The surface this nanobody covers is the side of a helix, together with the end of a second helix and the loop that follows it. It belongs to a cation transporter dimerization domain-containing protein from Desulfovibrio piger. The structures and binding outcomes here all come from computer prediction, not from measurement.

Target: IDPEERGDVQEEATPAQTAVAELAWKEVEQAVGREPLLCCAHGYHAYTLPVYGLCISFHCCVRHELSVEEAHQLTVRLEKKLRERLPLLGRILIHLEPPRTESAPLGK

Starting nanobody: EVQLVESGGGVVQPGGSLRLSCAASGSAFAEFIVAWYRQAPGKQRELVALIDVYGVEASADSVKGRFTISRVNAKDTVYLQMNSLRPEDTALYYCYMFRTVRGRIEDYWGQGTLVTVSS

Predicted starting complex, target first:
Amino acid sequence: IDPEERGDVQEEATPAQTAVAELAWKEVEQAVGREPLLCCAHGYHAYTLPVYGLCISFHCCVRHELSVEEAHQLTVRLEKKLRERLPLLGRILIHLEPPRTESAPLGK
Amino acid sequence: EVQLVESGGGVVQPGGSLRLSCAASGSAFAEFIVAWYRQAPGKQRELVALIDVYGVEASADSVKGRFTISRVNAKDTVYLQMNSLRPEDTALYYCYMFRTVRGRIEDYWGQGTLVTVSS
């Protein structure tokens, strides 16, 4: 996902949802950047579903191996931070990835 | 009920600057996320920039580095500083603000202020 193309949800989203989708990427970058266990966010996607409204998904790499409990607590913490800052979010899908040395963010 | 009044539009040469203002009447301005949208003739309305209740800003890629949004809650006002203006920035600029109240959207649009960038 390229931030320049975030407007792809505008026709199906309300003006409020469009604004939140744009803000959400900024908040994701900030929230991930403040987590010492995470590297960077990438692969951001926003979409609107009839029942859930505005949904977002993104990927981020962990800096080192995490236990299942650590990974769970991290994603719960991230989701809570995002929901506190962003209204109108339906579902948030967070894809944690193993530590990577050569993989570039997919960007799509 | 909230009313929004934009001002600051006008005619400017390419490379010039303008500062748009959006003044809100009514209570609770600090609780609203505020955005600027624009619509050029024959085009769909598009998001330009926004600022949330915490002061976090986001903007469309087409204006990043050139436009800056800010808010002064004590004056119930949001500003859009537009620098390095280009002919493609010519549009009617709208102030839009919204919040959620008990799970529903409460939102408002201004009437728009015209920006013309002429070569």

Numbering is sequential along each chain, with no antibody scheme. The target's first helix presents P15, A16, A19, V20 and L23, bordered by E22, K26 and E27. The second contributes E84 and R85, and the loop P87 and L88. Every mutation is in the binder, and each design is compared with the best so far, which I call the reference.

The first design, I105->L in CDR3, comes out ahead of the starting sequence in the prediction. The isoleucine touches the target's A16 and L88, while the leucine keeps only A16. Leucine branches farther from the backbone and may fit more comfortably, but the contacts don't explain the gain. L105 is carried forward.

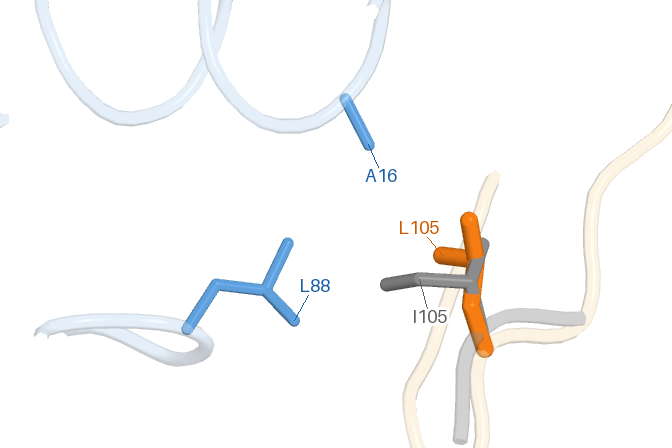
I105->L beside target A16 and L88, with the old side chain gray, the new one orange and the target's residues blue. The close-ups each come from a single predicted structure, whose polar contacts are dashed; a bond that most other predictions lack is treated as absent in the text.

With D52->R and V56->Q in CDR2, the design is far inferior by the score. In the reference, both binder residues rest on the target's L23, with D52 near the like-charged E27 and V56 also reaching K26. Arginine might be expected to pair with E27, but the nanobody docks differently: R52 meets the target's Y52 and G53, and Q56 hydrogen-bonds to the backbone of target V51. Two long polar side chains may be too much for the original site.

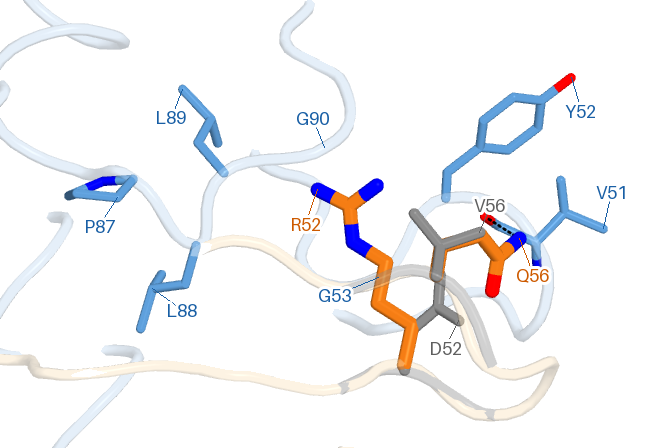
D52->R and V56->Q, with the old binder laid onto the new pose, near target V51, Y52, G53 and P87 to G90.

Combining L50->V and V56->T in CDR2 gives a design that is superior by the score. V50 keeps the leucine's contacts with target A19, E22 and L23, and the binder's L47 now reaches A19 too. T56 only grazes L23, K26, E27 and R85, where valine leaned on the first two. A shorter residue at 50 may let the helix settle closer, though the pair can't be separated here. Both mutations join the reference.

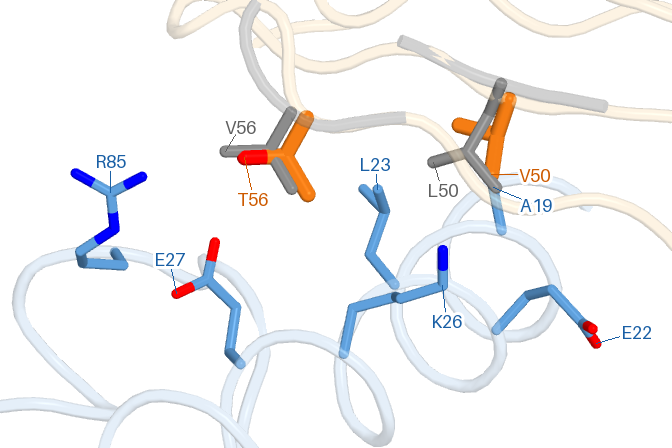
L50->V and V56->T with target A19, E22, L23, K26, E27 and R85.

Next, D52->L with Y96->F comes out behind in the prediction. L52 removes the negative charge near target E27 and touches L23, E27 and L86. In CDR3, F96 stays against P15 and A16 but lacks the hydroxyl for tyrosine's hydrogen bond to the A16 backbone. The binder's I33 also loses L23, and its Y54 loses R85. The missing bond, crowding by leucine, or both could be responsible.

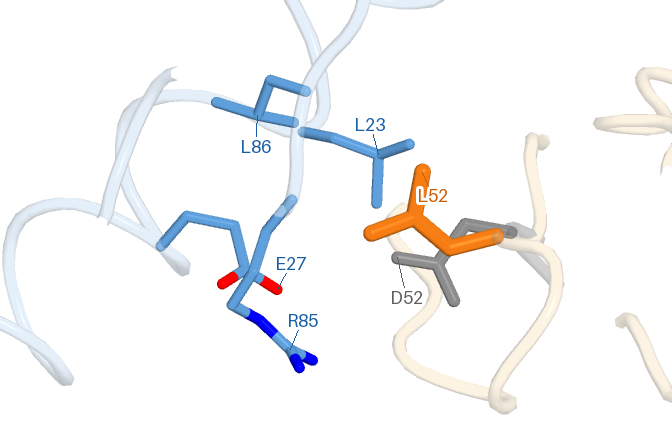
D52->L among target L23, E27, R85 and L86.

V50->L and L105->I restore two starting residues, and the design falls far behind in the prediction. I105 touches target A16 just as leucine does, but L50 holds only A19 and L23, giving up E22. The binder shifts, so that its I33 leaves L23 and P87 and its L47 leaves A19. Since T56 is still present, it evidently can't sustain the earlier gains alone.

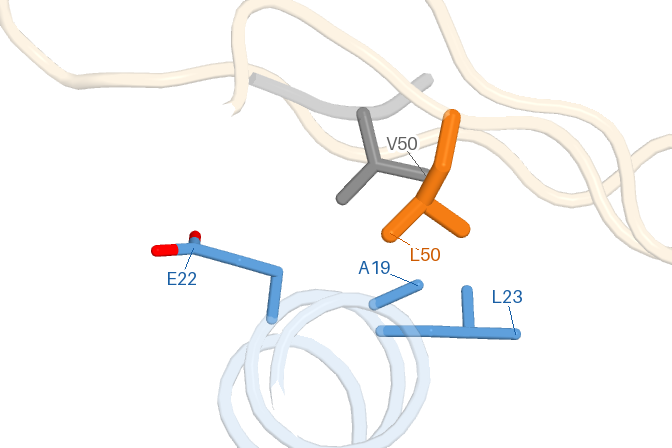
V50->L facing target A19, E22 and L23.

The pair D52->N and F98->Y is far inferior by the score. N52 trades aspartate's contact with target L23 for a hydrogen bond to E27. In CDR3, F98 lies across A16, A19 and V20, whereas Y98 gives up A19, reaches L88 and hydrogen-bonds to the A16 backbone. The binder's I33 loses L23 as well. The new hydrogen bonds apparently don't make up for the lost nonpolar contact.

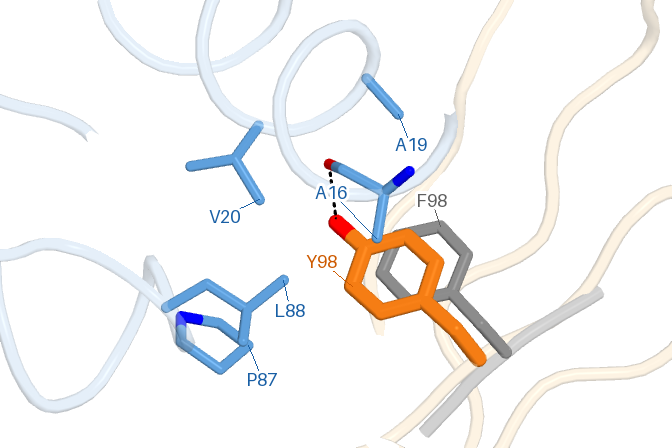
F98->Y with target A16, A19, V20, P87 and L88.

On its own, F98->L puts the design far behind in the prediction. Of the ring's three partners on the target, A16, A19 and V20, leucine retains just A16, and the binder's I33 comes away from P87. Being hydrophobic is not sufficient here. Alanines leave a shallow stretch on a helix, and it probably takes a broad, flat side chain to cover it.

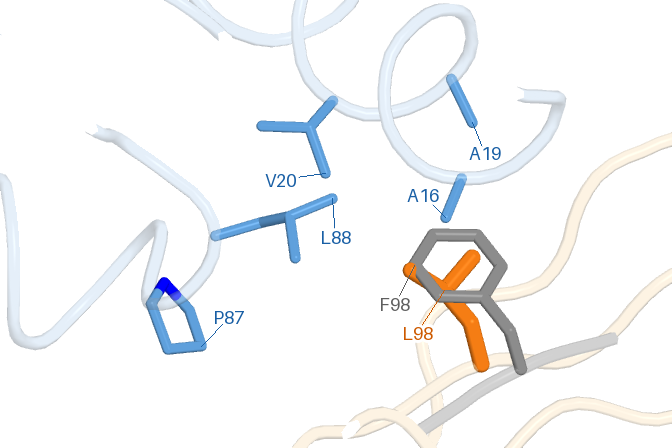
F98->L with target A16, A19, V20, P87 and L88.

A design carrying Y54->P in CDR2 and Y96->N is far inferior by the score. P54 still touches target R85, as the tyrosine does. N96 has no stable contact, so both the ring's cover of P15 and A16 and its backbone hydrogen bond disappear. The binder's I33, V50 and T100 lose P87, E22 and L88, respectively. Position 96 is the more obvious suspect, but proline could also distort CDR2.

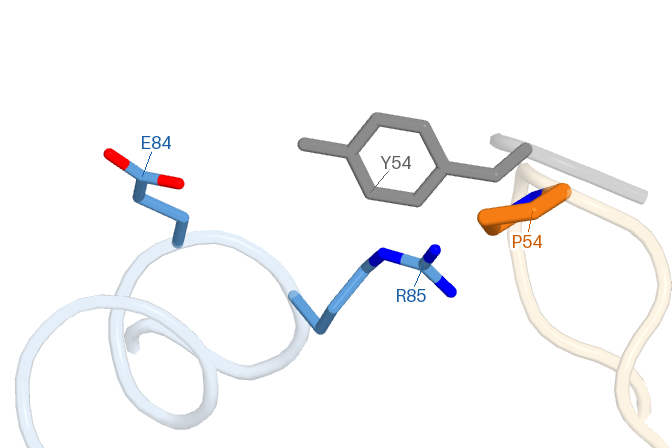
Y54->P next to target E84 and R85.

D52->S together with T100->V in CDR3 comes out ahead in the prediction. Serine keeps the contact with target L23 without placing a negative charge by E27. Valine has threonine's shape with a methyl replacing the hydroxyl, and it adds P87 to the existing L88 contact, a sensible match for that nonpolar loop. The binder's Y54 gains a hydrogen bond to the E84 backbone, and its T56 settles against E27. Either mutation could account for the gain, and both are kept.

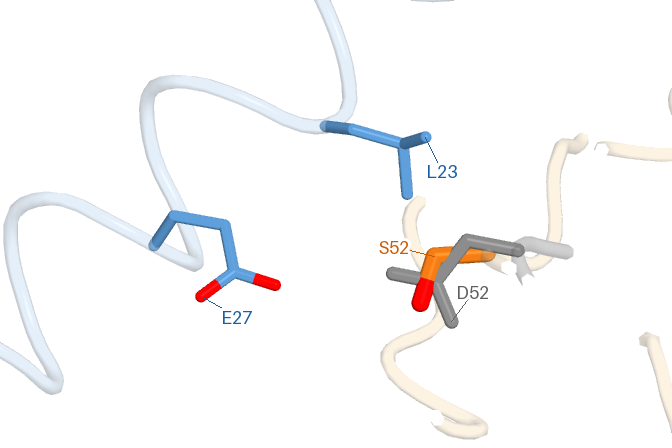
D52->S beside target L23 and E27.

S59->R in CDR2 leaves the score about where it was. Serine only brushes the target's E22, and so does arginine. An opposite charge at the rim seems to offer little when it forms no steady salt bridge, and the reference keeps S59.

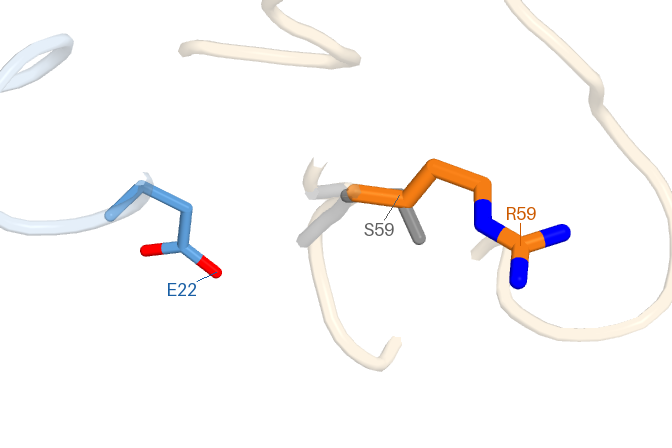
S59->R near target E22.

With I51->L, also in CDR2, the design comes out level in the prediction. The isoleucine's faint contact with target L23 disappears, while the binder's T56 picks up that same residue. Position 51 appears marginal to the interface, and I51 stays.

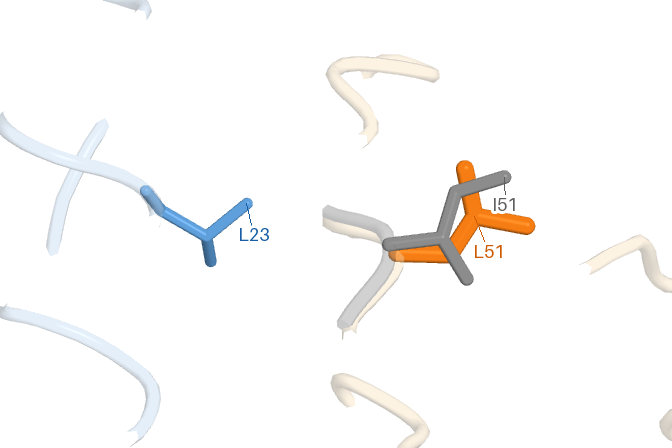
I51->L near target L23.

Making Y96->I and F98->E together sends the design far behind in the prediction. I96 has no lasting contact in place of tyrosine's hold on target P15 and A16, and E98 leaves A16, A19 and V20, merely skimming P87 and L88. The binder slides: its Y37 abandons P15 for a hydrogen bond to Q17, which its L47 also meets, and its I33 exchanges L23 for L88. Losing both rings and offering a charge to a nonpolar patch probably removes what holds the helix in register.

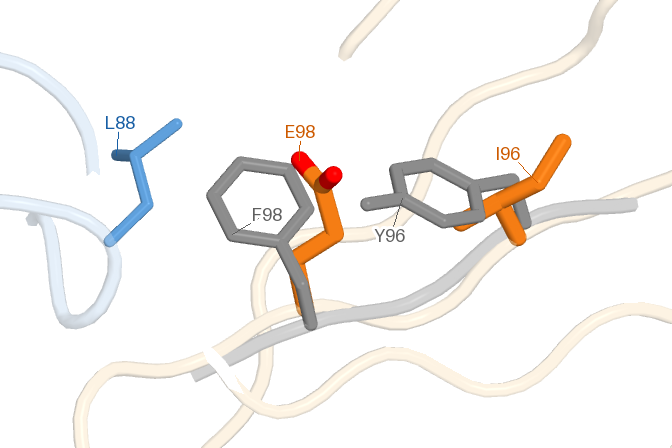
Y96->I and F98->E, with the old binder laid onto the new pose, and target L88.

For Y54->F, the score is essentially unchanged. Phenylalanine keeps the contact with target R85 and drops the hydrogen bond to the E84 backbone. That bond therefore seems to be worth little, perhaps because water can replace it at the edge of the site. The reference retains Y54.

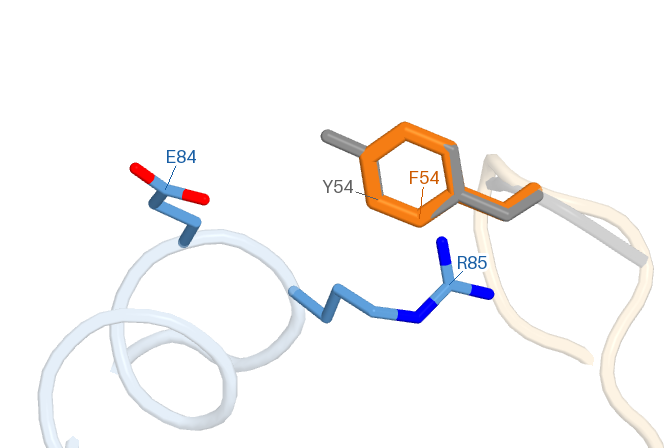
Y54->F beside target E84 and R85.

The design with S52->N and T56->K is far inferior by the score. In the reference, S52 touches target L23, while T56 lies against K26 and E27 and hydrogen-bonds to E27 and R85. The variant can't be placed on the target with confidence, so there are no new contacts to interpret. Lysine may be repelled by K26 and R85, and asparagine may fit poorly, as it also appears at 52 in an earlier design that fell behind.

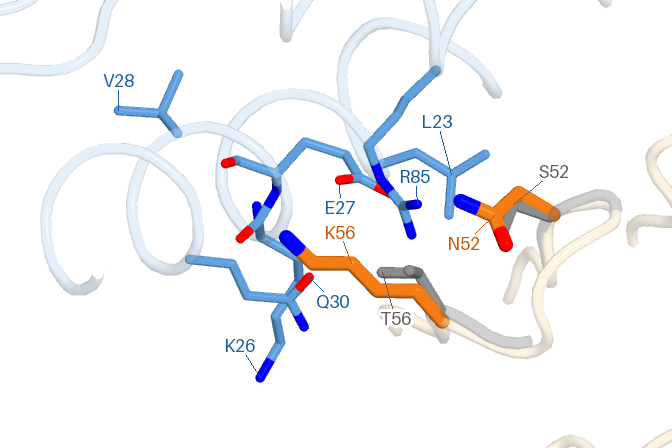
S52->N and T56->K, with the variant laid onto the earlier design's pose, among target L23, K26, E27, Q30 and R85.

T56->V comes out about even in the prediction. Valine keeps target K26 but loses the contact with E27 and the hydrogen bonds to E27 and R85. Compact size may matter more here than the hydroxyl. This hints that L50->V supplied the benefit when it arrived with V56->T, although the surrounding sequence has since changed. T56 stays.

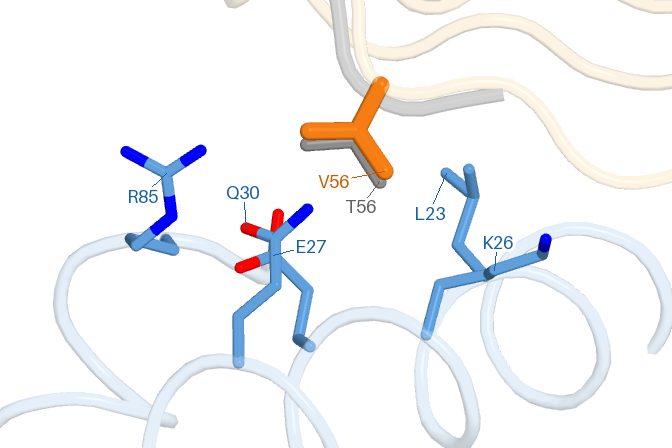
T56->V with target L23, K26, E27, Q30 and R85.

F98->Y, this time alone, is inferior by the score. Tyrosine again keeps target A16 and V20, adds L88 and a hydrogen bond to the A16 backbone, and loses A19. Accommodating the hydroxyl may pull the ring off its best position. The mutation thus carries a predicted cost even without D52->N, and the reference keeps F98.

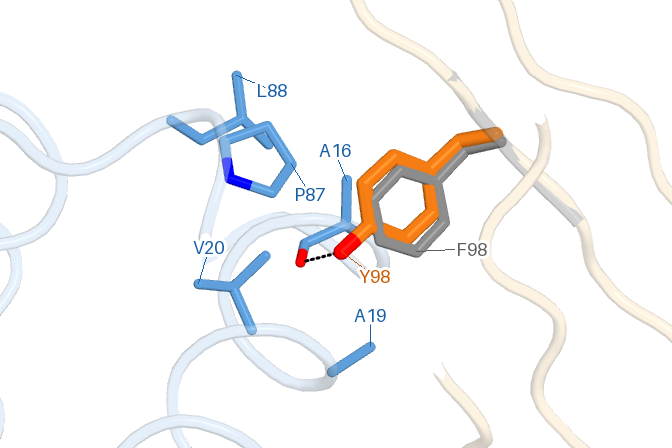
F98->Y as a single mutation, with target A16, A19, V20, P87 and L88.

The best design overall carries L50->V, D52->S, V56->T, T100->V and I105->L. It is far superior to the starting nanobody by the score, and its interface is predicted with confidence.

Final nanobody: EVQLVESGGGVVQPGGSLRLSCAASGSAFAEFIVAWYRQAPGKQRELVAVISVYGTEASADSVKGRFTISRVNAKDTVYLQMNSLRPEDTALYYCYMFRVVRGRLEDYWGQGTLVTVSS

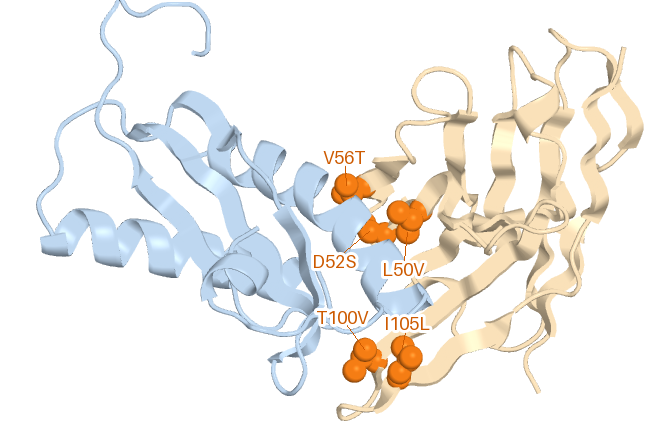
The whole final complex, with the target pale blue, the binder pale orange and the side chains that differ from the start as orange spheres.

What the predictions favor on this target is close nonpolar cover of the helix from P15 to L23. The clearest preference is for phenylalanine at binder position 98, over target A16, A19 and V20, where leucine and tyrosine each fall short. Tyrosine is favored at 96, covering P15 and bonding to the A16 backbone, though it was only ever replaced alongside another mutation. The binder's framework residues Y37 and W109 also hold P15, and L47 meets T18 and E22. Its I33 bridges L23 and P87 and loses one of them in many of the poorer designs.

Around target L23, the predictions favor compact binder residues: valine at 50, serine at 52, and threonine or valine at 56. Valine at 100 suits the P87 and L88 loop, and leucine is preferred to isoleucine at 105. Either tyrosine or phenylalanine serves at 54 against R85, and the swaps tried at 51 and 59 make little difference. The predictions argue against removing the rings at 96 and 98, putting long or charged side chains at 52 and 56, and giving up nonpolar contact to gain a hydrogen bond.